Client: The target is a bacterial addiction module toxin of the HicA family.

Target sequence: MSKLPIIKARQLFKVLKLLGFTQTHGKGSHFFFAHPDGRTTVVPVHPKEDIGKGLLRAILRDIEISVDRLNDLLKSKL

Starting minibinder sequence: MPMSEEEYEAEAERLAAEEREILRDFVREQRARGASPELIDRKIRRIRRLFDIMFEELEERRRRRRRRR

Backbone model:
Amino acid sequence: MSKLPIIKARQLFKVLKLLGFTQTHGKGSHFFFAHPDGRTTVVPVHPKEDIGKGLLRAILRDIEISVDRLNDLLKSKL
Amino acid sequence: MPMSEEEYEAEAERLAAEEREILRDFVREQRARGASPELIDRKIRRIRRLFDIMFEELEERRRRRRRRR
């Protein structure tokens, strides 16, 4: 019964880096992240706005982690 | 979280421009690395899907704009 968290881009960047993703390219407000195993995603950078829930779900699918895993990672590096 | 028509238009234009830039740079890099056309095409579709969701969320914010200001 895990609830999708309400987070901002900076929190998601920390999770991506913990998972081994690196920012490889980005101009403006959308950053591209890639993992050596070929997984990729795009994260919008709007410092004061929460990431939309639909977008966050799609990002989690692309990086292949569950909501439970996301929540665990957010807790371990507060 | 209402947004004005001007805010919607500016954000939509920014989103489209950034999508084009990310896809262009990604394809260029993958071709330079010798990635297969199938792999590149699959990744293009994933990137485009993320931007499609961003456009949908932007449109939802537009529909909730305030009328009495």
């Amino acid at each position: 019964m895990s609830k999708l968290p309400i987070i901002k881009a900076r929190q998601l960047f920390k999770v991506l880096k913990l998972l081994g993703f690196t920012q490889t390219h980005g101009k403006g407000s959308h950053f591209f992240f890639a993992h050596p195993d070929g997984r990729t995603t795009v994260v919008p950078v709007h410092p004061k706005e929460d990431i939309g829930k639909g977008l966050l779900r799609a990002i989690l699918r692309d990086i292949e982690i569950s909501v439970d895993r996301l929540n665990d990672l957010l807790k371990s590096k507060l | 979280m209402p947004m004005s028509e001007e805010e919607y238009e500016a954000e939509a234009e920014r989103l489209a421009a950034e999508e084009r830039e990310i896809l262009r740079d990604f394809v260029r890099e993958q071709r330079a690395r010798g990635a297969s056309p199938e792999l590149i095409d699959r990744k293009i579709r994933r990137i485009r899907r993320l931007f499609d969701i961003m456009f949908e969320e932007l449109e939802e914010r537009r529909r909730r704009r305030r009328r009495r200001r």

Consultant: All structures and binding effects discussed here are inferred by computation, not measured.

Client: What does E18D do to the starting binder?

Consultant: It is expected to enhance affinity. In the binder's first helix, E18 lies against target G28 and H30 and hydrogen-bonds to S29 and H30. Aspartate, one carbon shorter, still bonds to H30 and the S29 backbone. It adds no new partner, so the shorter, less flexible acid may simply fit this site better. This candidate becomes the parent, the design on which further mutations are made.

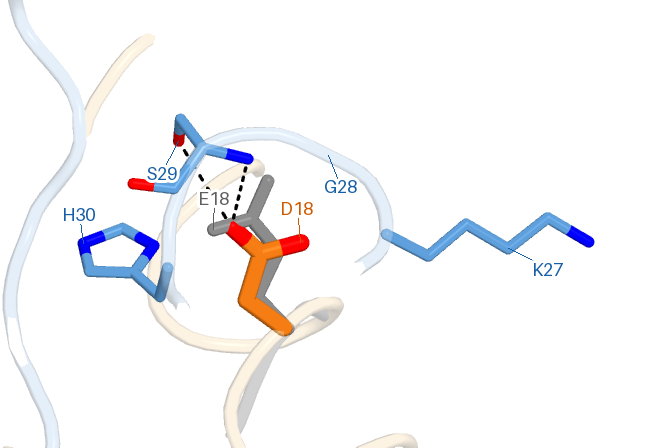
E18D beside target K27, G28, S29 and H30, with the old side chain gray, the new one orange and target residues blue. Dashes in these pictures mark polar contacts in a single prediction; some don't hold up in repeat predictions, and the text doesn't count them.

Client: What about I22V with R46E?

Consultant: Predicted affinity falls. Binder I22 rests on target H30 and F32, whereas the smaller valine only grazes F32 and V42. In the second helix, R46E puts a negative charge near target D62. Looser packing and repulsion could both contribute, and the parent stays.

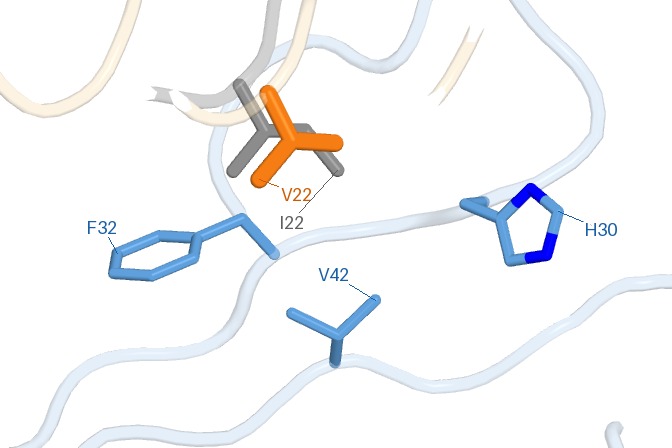
I22V with target H30, F32 and V42.

Client: And I47V together with L50M?

Consultant: The pair is expected to reduce affinity. Both sit in the second helix, where position 47 trades target F32 for V42. Binder L50 nestles among target T41, V42, L55 and A58, while methionine meets A58 and I59. Both replacements are hydrophobic, which suggests that shape matters too, though neither can be blamed separately.

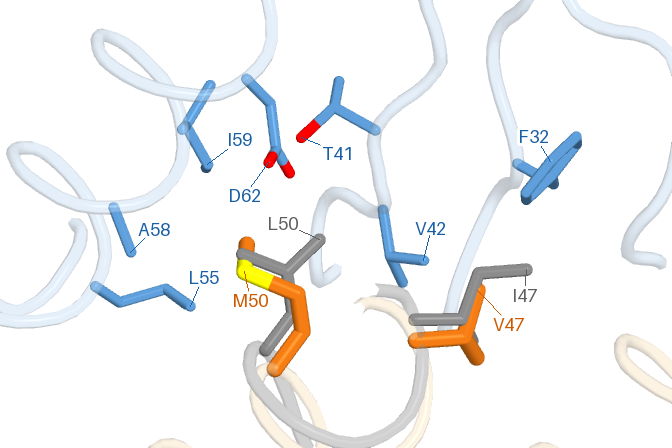
I47V and L50M among target F32, T41, V42, L55, A58 and I59.

Client: How does I47F fare alone?

Consultant: Predicted affinity drops below the parent's. The ring keeps isoleucine's contact with target F32 and adds T40 and V42, but binder L50 loses its hold on target V42 and L55. Binder R49 also comes near the like-charged target R61. The extra bulk plausibly gains its contacts at a neighbour's expense.

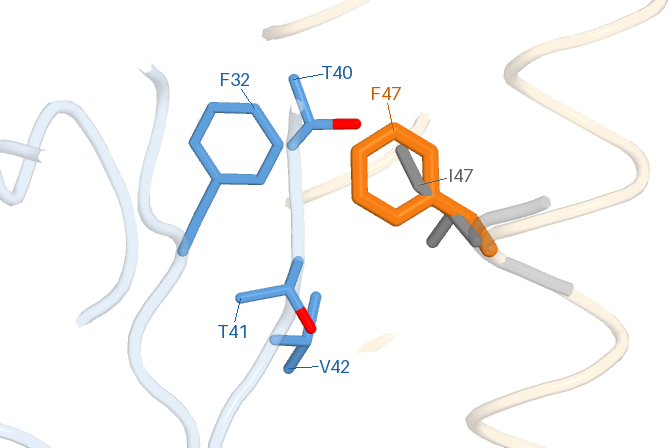
I47F with target F32, T40, T41 and V42.

Client: What happens with L50K?

Consultant: Predicted affinity falls sharply. Lysine's carbon chain runs along target V42, L55, A58 and I59, and its tip forms a salt bridge with D62. However, binder D25, I47 and F51 lose their respective contacts with target H25, F32 and V42. One salt bridge apparently cannot repay the cost of bringing a charge into this largely nonpolar patch.

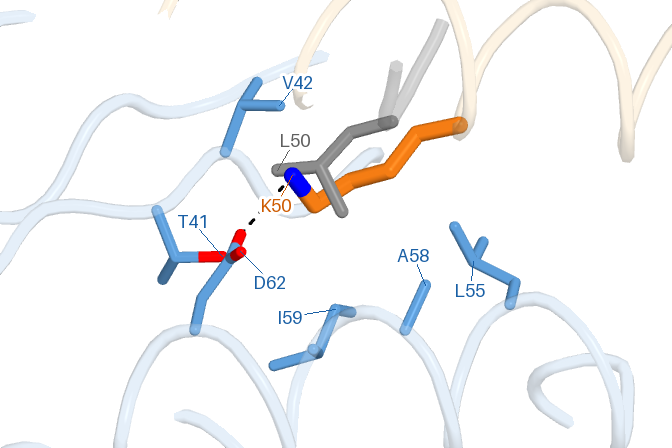
L50K among target V42, L55, A58, I59 and D62.

Client: Suppose the candidate carries M54E and E57K?

Consultant: That is expected to reduce affinity greatly. In the second helix, M54 covers target H30, P44 and L55. Glutamate hydrogen-bonds to H30 but sets a charge beside the two nonpolar residues. Binder E57 accepts a hydrogen bond from the target L55 backbone near the start of a helix, where a negative charge is generally welcome. Lysine loses that bond and only skims target G52. Either mutation could account for much of the loss.

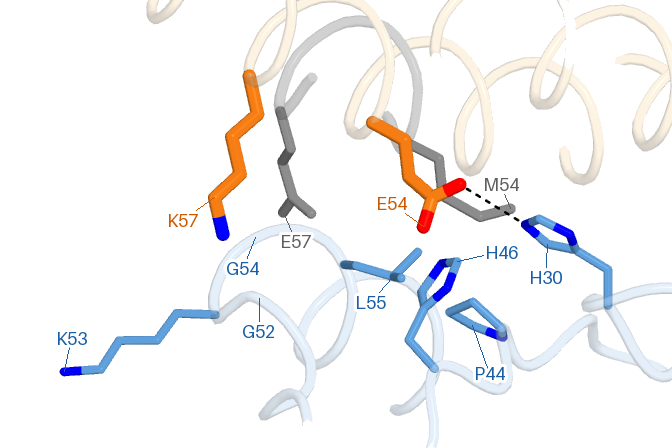
M54E and E57K with target H30, P44, G52 and L55.

Client: What about R14E with E57Q?

Consultant: Predicted affinity is essentially unchanged, so the parent stays. In the first helix, R14 hardly reaches target S29, while glutamate hydrogen-bonds to it. Glutamine at 57 gives up the backbone bond and sits loosely by target G52 through L55. A gain may be cancelling a loss, or both mutations may matter little.

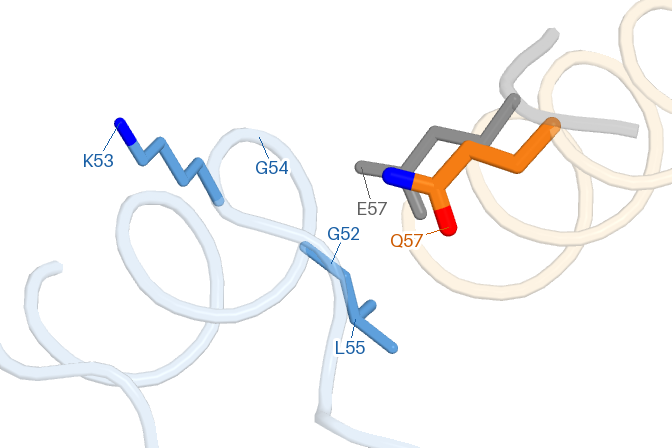
E57Q beside target G52, K53, G54 and L55.

Client: How does E29Y compare with the parent?

Consultant: It is expected to reduce affinity. Binder E29, in the first helix, has only a glancing contact with target H25, and tyrosine has an equally faint one with target A34. Binder I22 also slips off target F32, but the contacts at position 29 itself do not explain the result.

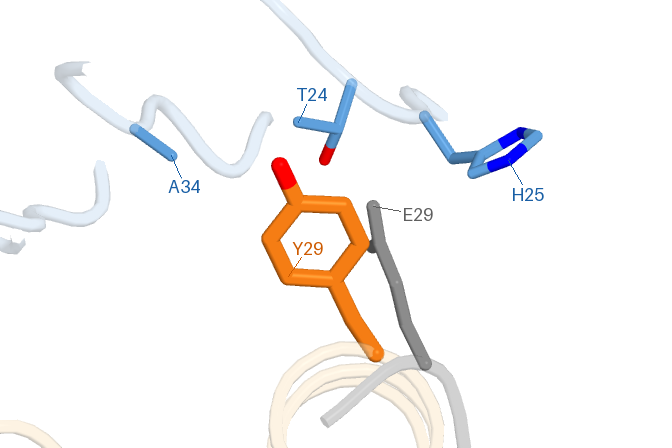
E29Y with target T24, H25 and A34.

Client: And D18L combined with L50E?

Consultant: Predicted affinity falls steeply, and the binder can no longer be placed reliably on the target, so its new contacts are unknown. Leucine cannot make D18's side-chain hydrogen bonds to target S29 and H30, and glutamate would bring a charge to the patch around target V42 and L55. Both look like chemical mismatches, though their effects are not separated.

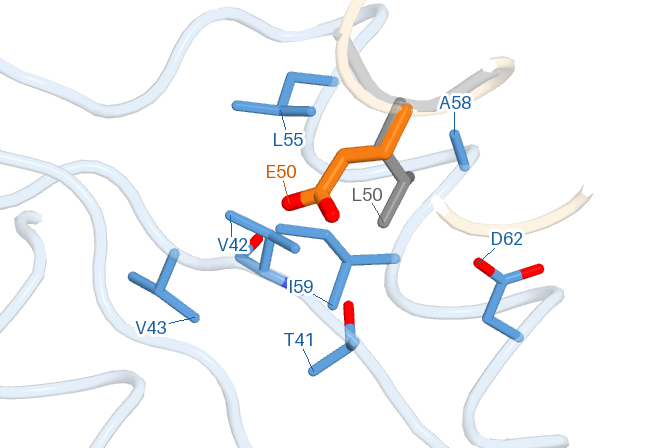
L50E laid onto the parent's pose, among target T41, V42, L55, A58 and D62.

Client: What do R46D and I53H do?

Consultant: Together they are expected to reduce affinity. Binder I53, in the second helix, leans on target L55, and histidine extends that contact to G54 and A58, though with a more polar side chain. Aspartate at 46 sits near target D62, as glutamate did earlier. That recurrence points to repulsion, but neither acid is tried alone.

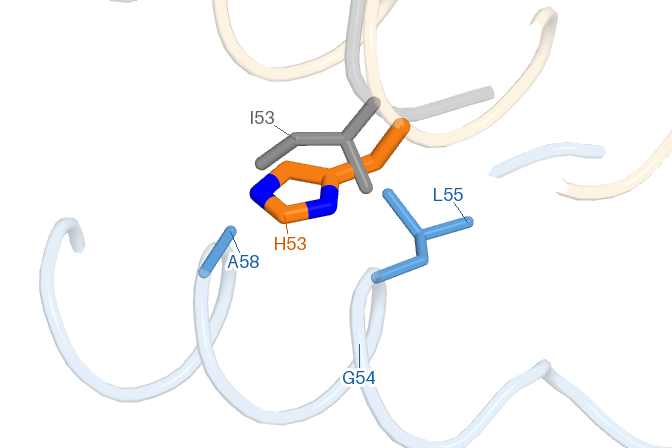
I53H with target G54, L55 and A58.

Client: What about L50S by itself?

Consultant: There is a large fall in predicted affinity. Serine is too small to replace leucine's packing against target T41, V42, L55 and A58, and only brushes L55 and D62. Since no charge is introduced, this suggests that filling the patch with a well-fitting nonpolar group matters in its own right.

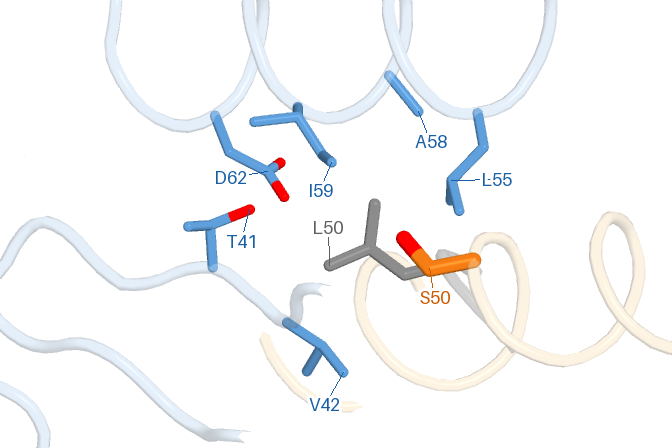
L50S among target T41, V42, L55, A58 and D62.

Client: How does a candidate with L15I and D25N do?

Consultant: Predicted affinity rises, and this becomes the parent, retaining E18D. Both mutations lie in the first helix. Isoleucine keeps leucine's contact with target H30, while asparagine touches target H25 more lightly than aspartate does. Elsewhere, binder E11 gains a hydrogen bond to target H46, and binder M54 reaches target V42. The benefit may come from a small resettling of the interface, and cannot be assigned to either mutation.

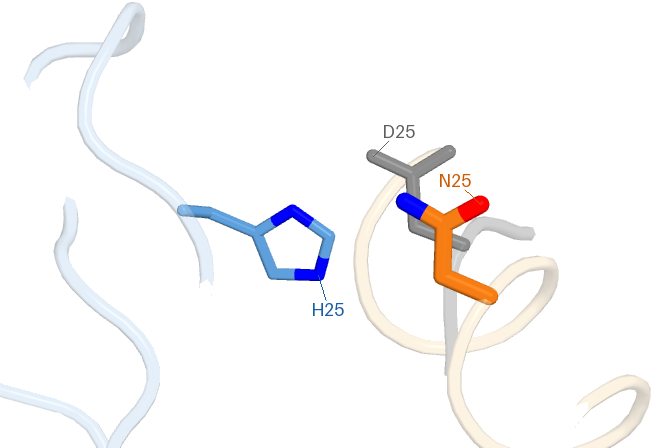
D25N beside target H25.

Client: What about R14Y and I53L on that parent?

Consultant: They are expected to reduce affinity. Tyrosine lies against target G28 and S29 and bonds to the S29 backbone, where arginine makes little contact. Leucine at 53 meets target L55, as isoleucine does. Binder R46 comes near the like-charged target R61, but the contacts at the mutated positions offer no clear explanation.

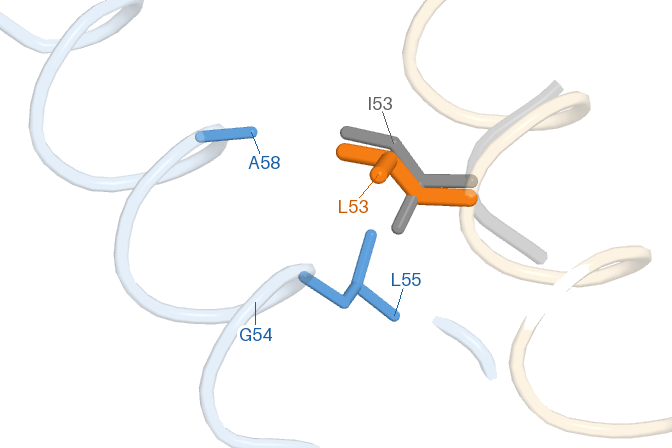
I53L with target G54, L55 and A58.

Client: And E11T with E57K?

Consultant: Predicted affinity falls a long way, and no dependable bound arrangement emerges. In the parent, E11 hydrogen-bonds to target H46, and binder E57 to the backbone of target L55. Both candidates containing E57K fare very poorly, which suggests that a positive charge is unwelcome there, although each carries a second mutation.

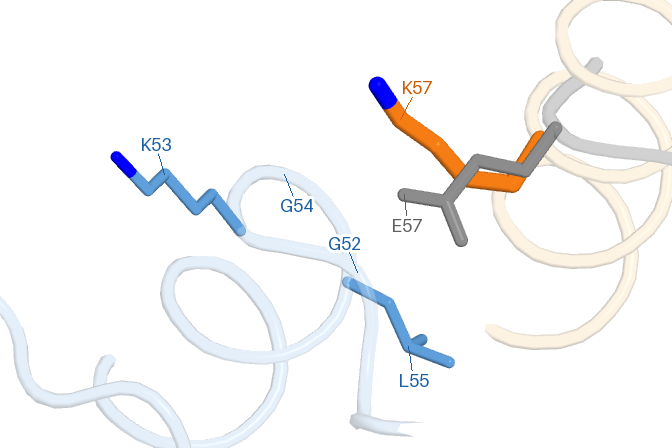
E57K beside target G52, K53, G54 and L55.

Client: What is the effect of E11M with R46Q?

Consultant: Predicted affinity holds about level, and the parent is kept. Methionine loses the bond to target H46 and finds no lasting partner. In this parent, R46 forms a salt bridge with target D62. Glutamine replaces it with hydrogen bonds to D62 and the target T40 backbone, and binder K43 also bonds to T40. A neutral polar residue thus seems tolerable at 46.

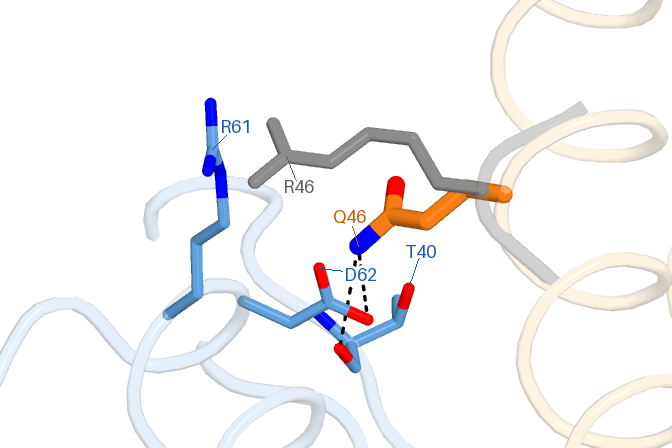
R46Q with target T40, R61 and D62.

Client: What about E11R with R14E?

Consultant: This swap of charges in the first helix is expected to enhance affinity, and the candidate becomes the parent. Arginine at 11 keeps a hydrogen bond to target H46, lies against it, and adds a salt bridge to target E49. Glutamate at 14 replaces arginine's faint contacts with hydrogen bonds to target S29 and H46. Binder I22 loses contact with target V42, but the new polar network appears to outweigh that. The credit belongs to the pair.

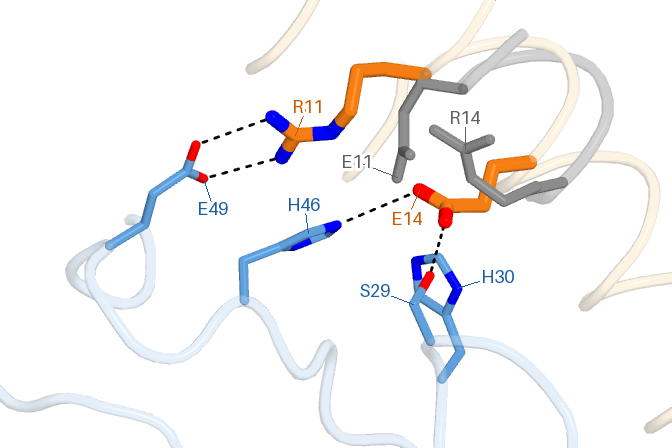
E11R and R14E with target S29, H30, H46 and E49.

Client: Which design is best overall?

Consultant: That one, carrying E11R, R14E, L15I, E18D and D25N. Its predicted affinity is far above the starting binder's, and its interface is modelled with confidence.

Final sequence: MPMSEEEYEARAEEIAADEREILRNFVREQRARGASPELIDRKIRRIRRLFDIMFEELEERRRRRRRRR

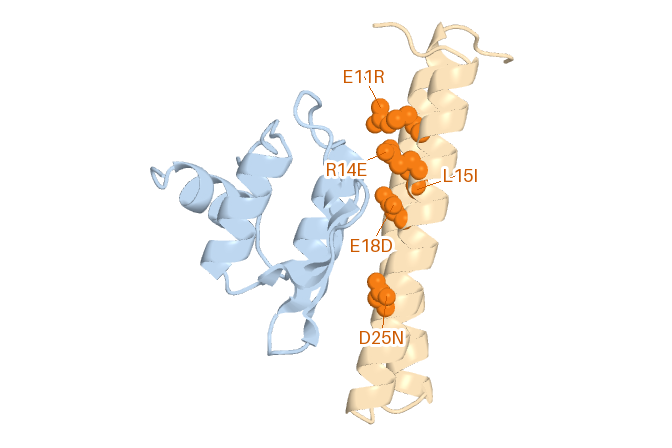
The whole final complex, with the target pale blue, the binder pale orange and side chains that differ from the start as orange spheres.

Client: So what does this target want from a binder?

Consultant: The predictions favor a closely fitted hydrophobic core. Binder L50 has the clearest support, filling the patch formed by target T41, V42, L55 and A58, with binder F51, I53 and M54 alongside. Binder I15, I22, F26 and I47 between them cover target H30 and F32.

Around that core, they favor matched polar groups: a short acid at 18 for target S29 and H30, and arginine at 11 paired with glutamate at 14 for target S29, H46 and E49. Arginine at 46 suits target D62, and glutamate at 57 suits the target backbone at G54 and L55, though glutamine appears tolerable at either position.

They disfavor a charged or small polar residue at 50, phenylalanine at 47 and tyrosine at 29. Less certainly, because the evidence comes from paired mutations, they also disfavor acids at 46 or 54 and lysine at 57. Added contacts alone do not ensure higher predicted affinity, especially when the existing core loosens.